The chemical problem at this site on the very-short-patch-repair endonuclease is that it mixes very different surfaces. Leucines lie along a flexible-looking N-terminal stretch and the helix after it, while the neighbouring strands and loops present backbone groups among many lysines and arginines. A binder has to cover the greasy parts without stranding charges or hydrogen-bonding groups. The structures and binding outcomes here were all in silico predictions, not measurements.

Target sequence: MPRLDPTLKKYSRNLRKEMTKEEKHLWYDFLKSYSITIKRQKVFEKYIVDFYCAKAKIAIELDGSQHYEKEGHEADLVRDKYLADLGIKILRYSNYDINNNFVAVCEDIDAKIKERI

The starting design was an 88-residue helical minibinder: QSVASFLRRAIARVRRLYRRVVSEELDEEQLEALFREAAALVAEANRMEEEDNGENDGLFEELQQAYAEFLMELAIALEEERRRRAAQ

Predicted starting complex, target first:
Amino acid sequence: MPRLDPTLKKYSRNLRKEMTKEEKHLWYDFLKSYSITIKRQKVFEKYIVDFYCAKAKIAIELDGSQHYEKEGHEADLVRDKYLADLGIKILRYSNYDINNNFVAVCEDIDAKIKERI
Amino acid sequence: QSVASFLRRAIARVRRLYRRVVSEELDEEQLEALFREAAALVAEANRMEEEDNGENDGLFEELQQAYAEFLMELAIALEEERRRRAAQ
Repeated sequence: MPRLDPTLKKYSRNLRKEMTKEEKHLWYDFLKSYSITIKRQKVFEKYIVDFYCAKAKIAIELDGSQHYEKEGHEADLVRDKYLADLGIKILRYSNYDINNNFVAVCEDIDAKIKERI
Repeated sequence: QSVASFLRRAIARVRRLYRRVVSEELDEEQLEALFREAAALVAEANRMEEEDNGENDGLFEELQQAYAEFLMELAIALEEERRRRAAQ
């Protein structure tokens, strides 16, 4: 069972962060109007995912210059295991792909969601 | 009980837990108990959301917002409690 830990302030600060340009692009130009509800900044216990489709149990995360820190590699493994134990699949796309392969990203997201519903 | 009824009660409870965090001087064990209570309500709501057809999206969003605000204040309270302990 997850315990309250001293890094909770860091997670709560991340809850306040504004979307990046790439996150805004993906949200406003695809996910907001998607046929199945997608939620932004979905919280599981103390962890945040960028976007979440509850029907498919798919989290979508963008990696970019405003990444959550890499210094917590072991914490990332704990987070990913927690989400996996809930049955959540994580899709990760780079900011580069959002900027340069946007249609392909949207098609991949759609296909992955459709596979799981 | 309906999904909407559960969500409204969960929102009210999380907001009550929020008020306790901001108005009481709680130790780490007490803060952890409040966290577990709020997290359990959110976990149950998350399970309900999996089968909901968008019908209650507004209430799910409201619960998420209340929980996010609770977590922010919980983190502040935990940091303050730890400073108090270190000063003793």

Its second and third helices formed the interface, and it served as the first running best.

## Mutant 1

Next to the running best, R36E/E49Y/R82A was predicted to bind far worse. No reliable pose emerged. The binder's Glu49, on helix 2, had formed salt bridges with the target's Lys39 and Lys42, which a neutral tyrosine could not replace. Binder Arg36 and Arg82 had made little contact, so Glu49 was the natural suspect, though it was not changed alone.

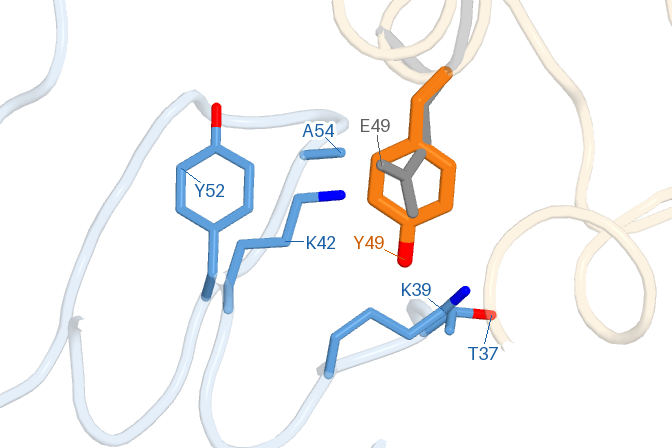
E49Y laid onto the earlier pose near target Lys39, Lys42 and Ala54, with the old side chain gray, the new one orange and target residues blue. Throughout, dashed lines are the polar contacts of just the one model drawn; some don't hold up in repeat predictions, and the text doesn't count them.

## Mutant 2

Judged against the running best, the modelled hold of F35Y/Y67I/L74V was far looser. The complex could not be placed with confidence. Binder Phe35 and Leu74 had shared the target's Leu4, while binder Tyr67 lay against target Val43 and Glu45 and hydrogen-bonded to the latter's backbone. Shorter, branched side chains at 67 and 74 probably reached less of that surface.

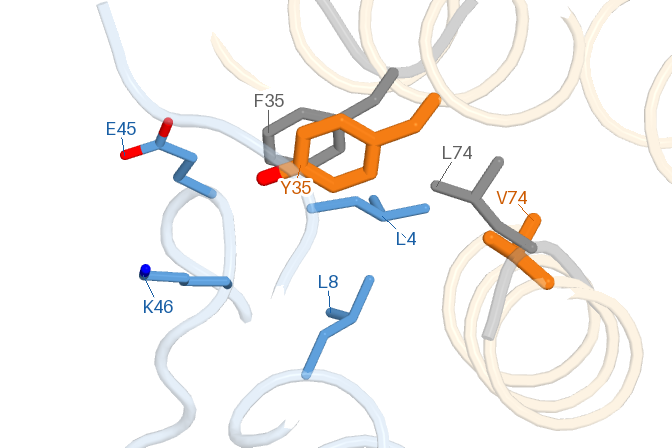
F35Y and L74V with target Leu4, Leu8, Glu45 and Lys46.

## Mutant 3

With E49I/A68S/E79R, predicted binding dropped steeply. There was no dependable pose. Isoleucine removed the binder's charge at 49, serine put a hydroxyl where Ala68 had met the target's Leu15, and arginine at 79 brought positive charge near target Lys9. Any of these could have hurt.

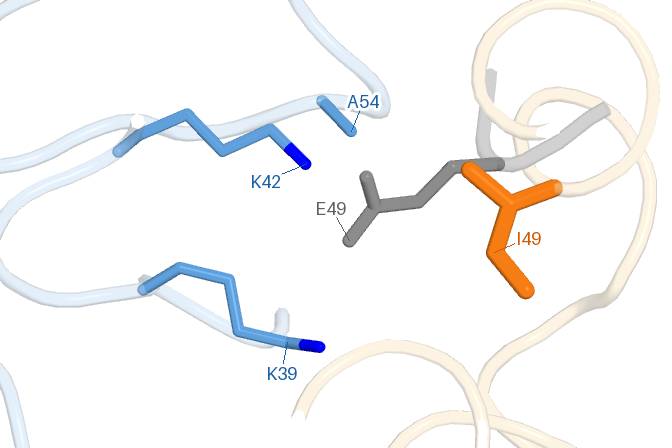
E49I laid onto the earlier pose near target Lys39, Lys42 and Ala54.

## Mutant 4

F35L/D57P/L71P was predicted to bind much less well than the running best. Its docking was unresolved. Both prolines fell in the binder's helix 3, where they would be expected to disturb the backbone. Binder Asp57 also gave up the side chain that had bonded to target Thr37 and Lys39, and position 35 lost its ring.

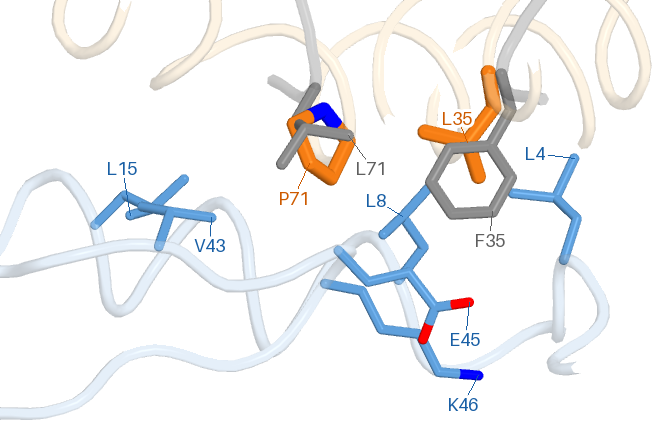
L71P and F35L laid onto the earlier pose near target Leu4, Leu8, Leu15, Val43 and Glu45.

## Mutant 5

Against the running best, the computed grip of E49W/A68V/L74W was much weaker. No convincing complex formed. The binder again lost its carboxylate at 49, while the larger residues at 68 and 74 may have crowded the target's Leu15, Leu4 and Leu8.

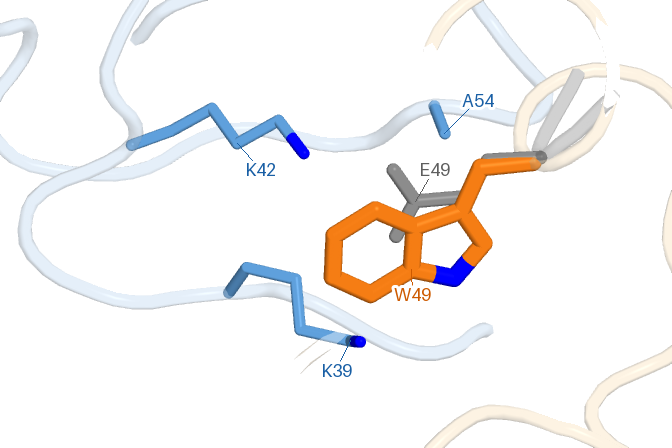
E49W laid onto the earlier pose near target Lys39, Lys42 and Ala54.

## Mutant 6

V14I/D27T/Q64N raised predicted binding greatly. It became the running best, and all three changes were carried forward. On the binder's helix 3, Gln64 had hydrogen-bonded to the backbone of target Arg40 and Gln41. The shorter Asn64 bonded instead to the backbone of Gln41 and Val43 and rested against Lys42, while binder Arg36 picked up target Met1.

Binder positions 14 and 27 made no lasting contact before or after. A better fit of the amide to the target's backbone was therefore the likeliest explanation, although indirect help from the other changes could not be excluded.

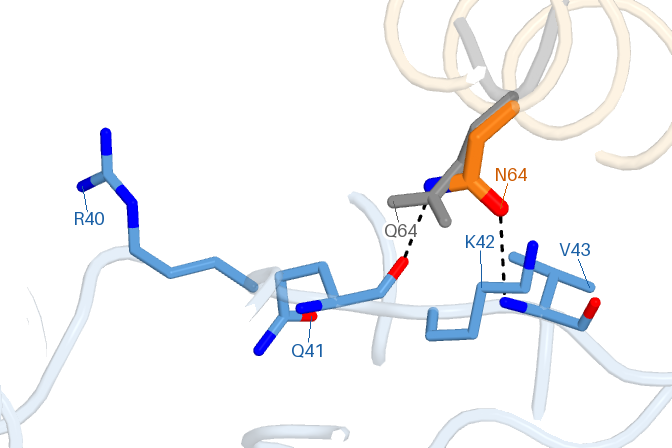
Q64N with target Arg40, Gln41, Lys42 and Val43.

## Mutant 7

Next to the new running best, L31D/N64I/E79I was expected to bind far worse. The pose became uncertain. An isoleucine side chain at binder position 64 could not hydrogen-bond to the target's backbone, and aspartate at 31 placed a charge near the target's hydrophobic Leu4.

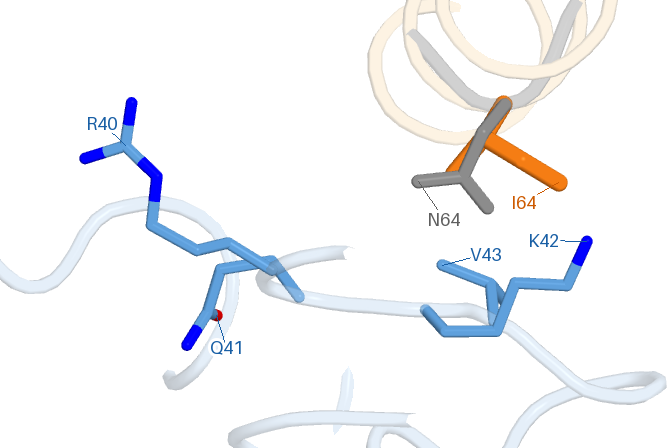
N64I laid onto the earlier pose near target Arg40, Gln41, Lys42 and Val43.

## Mutant 8

The modelled hold of E32T/F60W/L78I was far looser than that of the running best. Binder Glu32 had paired with target Arg3 and, like binder Leu78, had touched Leu4; neither replacement kept a contact. The pose moved, and binder Phe35 left target Pro2, Arg3 and Leu4. The binder's new Trp60 leaned on target Lys39, apparently too little compensation for releasing the N-terminus.

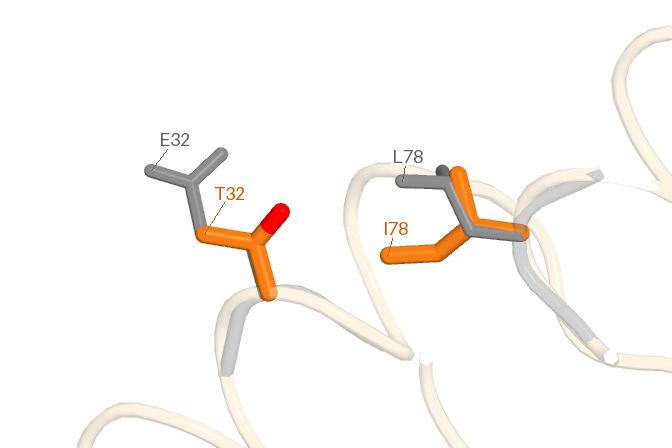
E32T and L78I, with the old binder laid onto the new pose and no target residue close enough to draw.

## Mutant 9

With A68N/L74F/E79N, binding fell sharply in the model. The binder shifted, its residue 68 exchanging the target's Leu15 for Val43 and its residue 79 arriving at Leu4. Binder Phe74 kept neither of the leucine's contacts with target Leu4 and Leu8, and Phe35 came off the N-terminus. Polar amides were probably poor partners for these hydrophobic side chains.

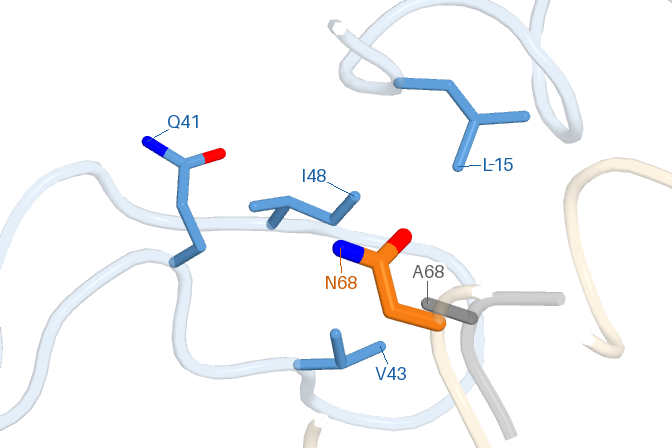
A68N with target Leu15, Gln41, Val43 and Ile48.

## Mutant 10

E32M/D57N/N64Q was predicted to bind far worse than the running best. Binder Met32 lost the salt bridge to target Arg3, and Phe35 again let go of the N-terminus. Binder Asn57 kept a hydrogen bond to target Thr37 but traded the Lys39 salt bridge for a backbone hydrogen bond. Restoring glutamine at 64 restored the earlier bonding to target Arg40 and Gln41, consistent with amide length mattering, though the blame could not be apportioned.

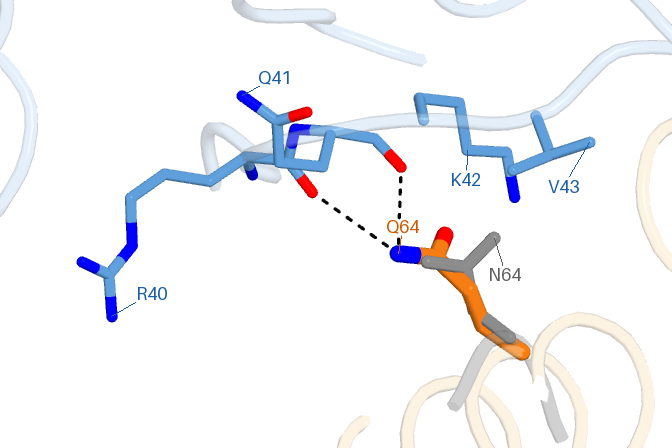
N64Q with target Arg40, Gln41, Lys42 and Val43.

## Mutant 11

Judged against the running best, E32S/F35H/F60N had a much looser predicted hold. Binder Ser32 no longer engaged the target. His35 hydrogen-bonded to the backbone of target Glu45 but abandoned the phenylalanine's contacts with Pro2, Arg3 and Leu4, while Asn60 remained marginal. As the pose shifted, binder Arg36, Asn46 and Leu74 also lost contacts. A small polar pair seemed ill suited to covering the target's N-terminus.

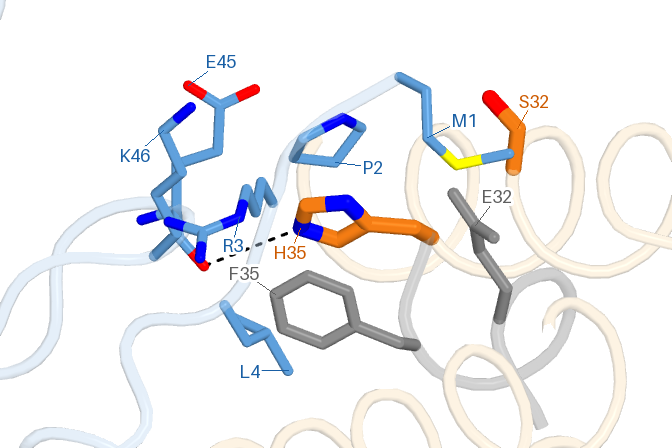
F35H and E32S with target Met1, Pro2, Arg3, Leu4 and Glu45.

## Mutant 12

D57Y/M72S/A75F lowered computed binding substantially. Binder Tyr57 still lay against target Thr37 and Lys39 but made no polar bonds to them, although binder Glu61 now paired with Lys39. Ser72 only grazed the target's Ser12, Leu15 and Arg16, which methionine had covered. Phe75 reached target Lys9 and Ser12 as well as Leu8, yet binder contacts with Leu4 and Leu15 disappeared elsewhere, as though the ring had propped the helices apart.

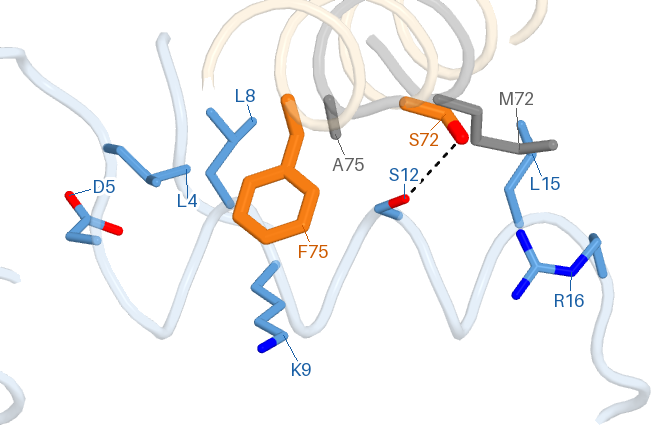
A75F and M72S with target Leu4, Leu8, Lys9, Ser12, Leu15 and Arg16.

## Mutant 13

A68K/L74F/I76Y was predicted to bind about as well as the running best. It was not carried forward. Binder Lys68 touched both Leu15 and Val43 of the target, plausibly through its aliphatic stem, and Tyr76 just brushed Met1. In the shifted pose, binder Phe74 had no partner and Phe35 left the N-terminus, but Leu78 found target Leu8 and Glu79 found Leu4. Those gains may have balanced the losses, so displacing Phe35 did not always carry a net cost.

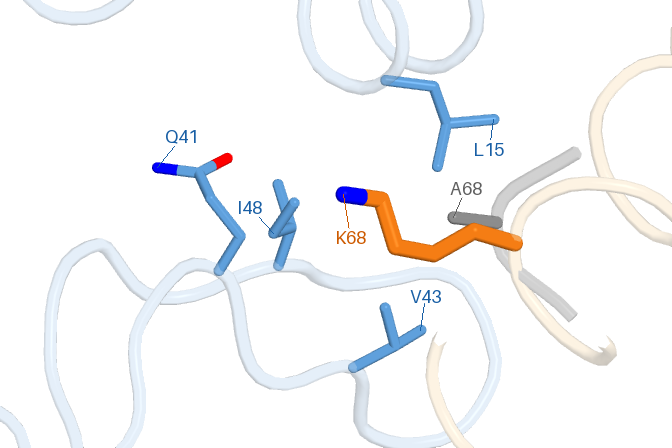
A68K with target Leu15, Gln41, Val43 and Ile48.

## Mutant 14

The modelled hold of N46V/E50Y/I76V was neither firmer nor looser. The running best stayed in place. On the binder's helix 2, Val46 lost the hydrogen bond to target Lys42 but stayed against Phe44. Tyr50 gave up the salt bridge to target Lys57 and lay along Lys55 and Lys57, while Val76 sat clear of the target. Nonpolar contact seemed an adequate substitute at 46 and 50.

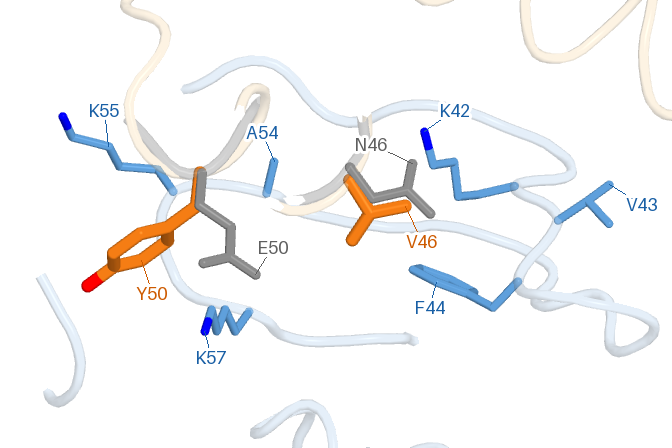
E50Y and N46V with target Lys42, Phe44, Lys55 and Lys57.

## Mutant 15

With E49K/N53D/Y67F, predicted binding plunged. No trustworthy pose remained. Lysine at binder position 49 would face the target's Lys39 and Lys42, turning attraction into likely repulsion. Binder Tyr67 also lost its hydroxyl, and the added acid in the binder's loop at 53, near target Lys55, brought no rescue.

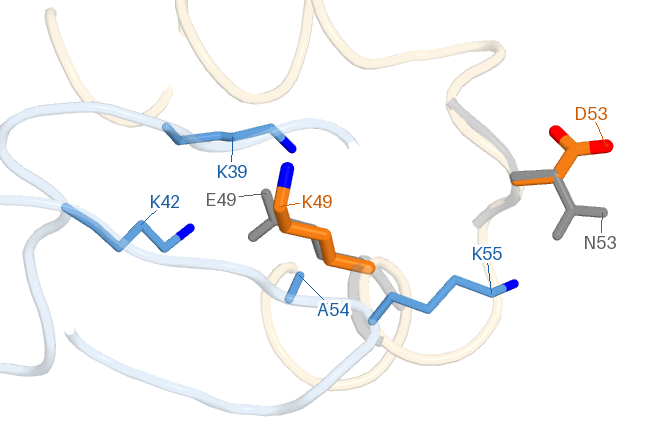
E49K and N53D laid onto the earlier pose near target Lys39, Lys42, Ala54 and Lys55.

## Mutant 16

Next to the running best, E28D/E50D/M72Q was predicted to bind worse. Binder Asp50 kept the salt bridge to target Lys57 but with less side-chain contact, and Asp28 only skimmed Pro2. Binder Gln72 retained target Arg16 while losing Ser12 and Leu15, suggesting that methionine's nonpolar length had been useful. Binder Phe35 and Arg36 also lost contacts with the target's N-terminus.

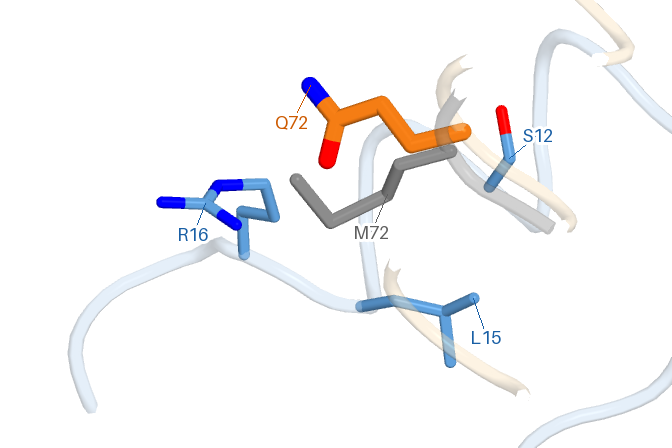
M72Q with target Ser12, Leu15 and Arg16.

## Mutant 17

The computed grip of L31I/E49K/L78I was far weaker than the running best's. The binder found no well-defined placement. Its changes at 31 and 78, both near target Leu4, were chemically mild, although branching could have altered the fit. The charge reversal at 49, seen here with different companions, was the more probable cause.

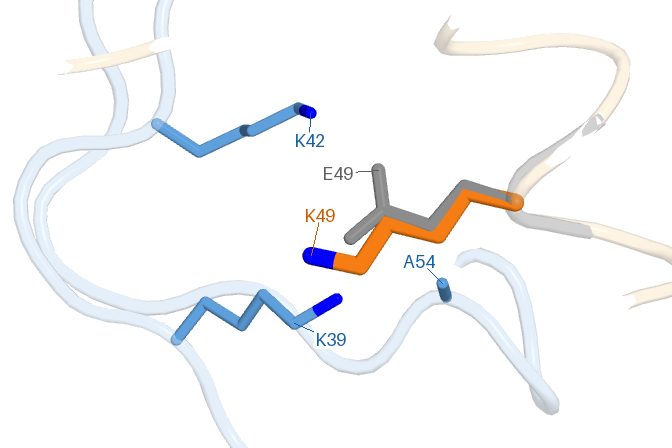
E49K laid onto the earlier pose near target Lys39, Lys42 and Ala54.

## Mutant 18

A39V/D57N/E69D improved binding in the model. It became the running best, with all three changes retained. Binder Val39 settled against target Pro2, which alanine had hardly reached, and binder Arg36 gained contact with Pro2 and a hydrogen bond to its backbone. Binder Asn57 hydrogen-bonded to target Thr37 and Lys39 without a salt bridge, while Asp69 stayed out of contact. Along helix 3, Leu71 moved from target Leu8 to Leu15, and Met72 lost Ser12.

D57N had also appeared in the much poorer mutant 10, so it was no guarantee of a gain. Better coverage of Pro2 was a reasonable, unproven explanation.

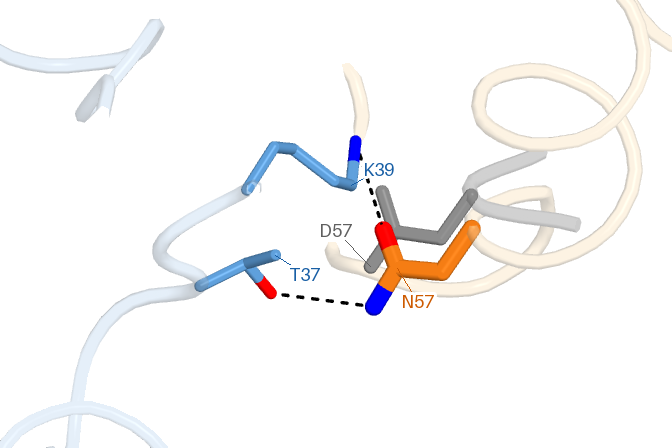
D57N with target Thr37 and Lys39.

## Mutant 19

E28M/N64G/L74F was expected to bind far worse than the running best. No credible pose was found. Glycine removed the binder amide that had bonded to target Gln41 and Val43, and may have loosened helix 3. The other changes both lay near target Leu4, but L74F had been tolerated in mutant 13, which made position 64 the stronger suspect.

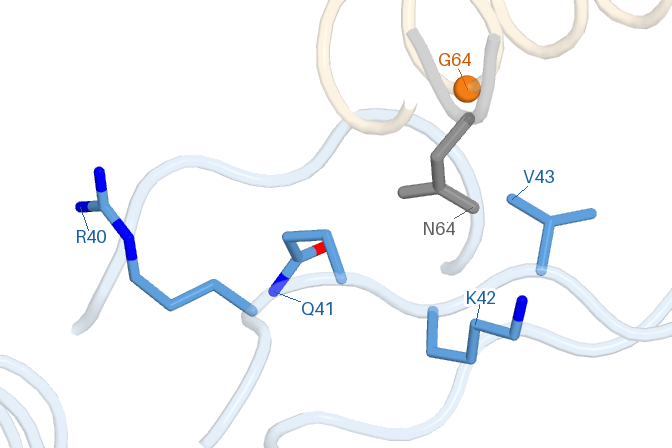
N64G with target Arg40, Gln41, Lys42 and Val43.

## What the target wants

The best design overall was mutant 18, which carried V14I/D27T/A39V/D57N/Q64N/E69D and had a confidently modelled interface, with predicted binding far better than the start.

Final sequence: QSVASFLRRAIARIRRLYRRVVSEELTEEQLEALFREAVALVAEANRMEEEDNGENNGLFEELNQAYADFLMELAIALEEERRRRAAQ

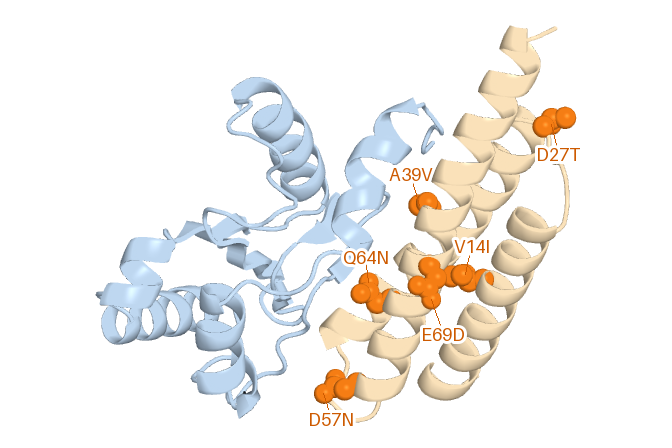
The final complex, with the target pale blue, the binder pale orange and side chains that differ from the start as orange spheres.

Because changes came in groups, each preference was an inference. The predictions favored glutamate at binder position 49, between the target's Lys39 and Lys42, and a short amide at 64, bonded to the backbone of target Gln41 and Val43. At 57 they favored a small hydrogen-bonding side chain for target Thr37 and Lys39, with no need for a charge. Binder positions 46 and 50 looked more forgiving.

They also favored covering the target's Pro2, Leu4, Leu8 and Leu15. Binder Glu32, Phe35, Arg36 and Val39 enclosed the N-terminus, Leu74, Ala75 and Leu78 served Leu4 and Leu8, and Ala68, Leu71 and Met72 met Leu15. Binder Tyr67 supplied a ring against target Val43 and Glu45.

The predictions argued against neutral or positive residues at binder position 49, losing the amide at 64, replacing Glu32 or Phe35, small or polar residues at 72, and prolines within helix 3. Extra bulk against the target's helix brought no predicted gain in the combinations tried.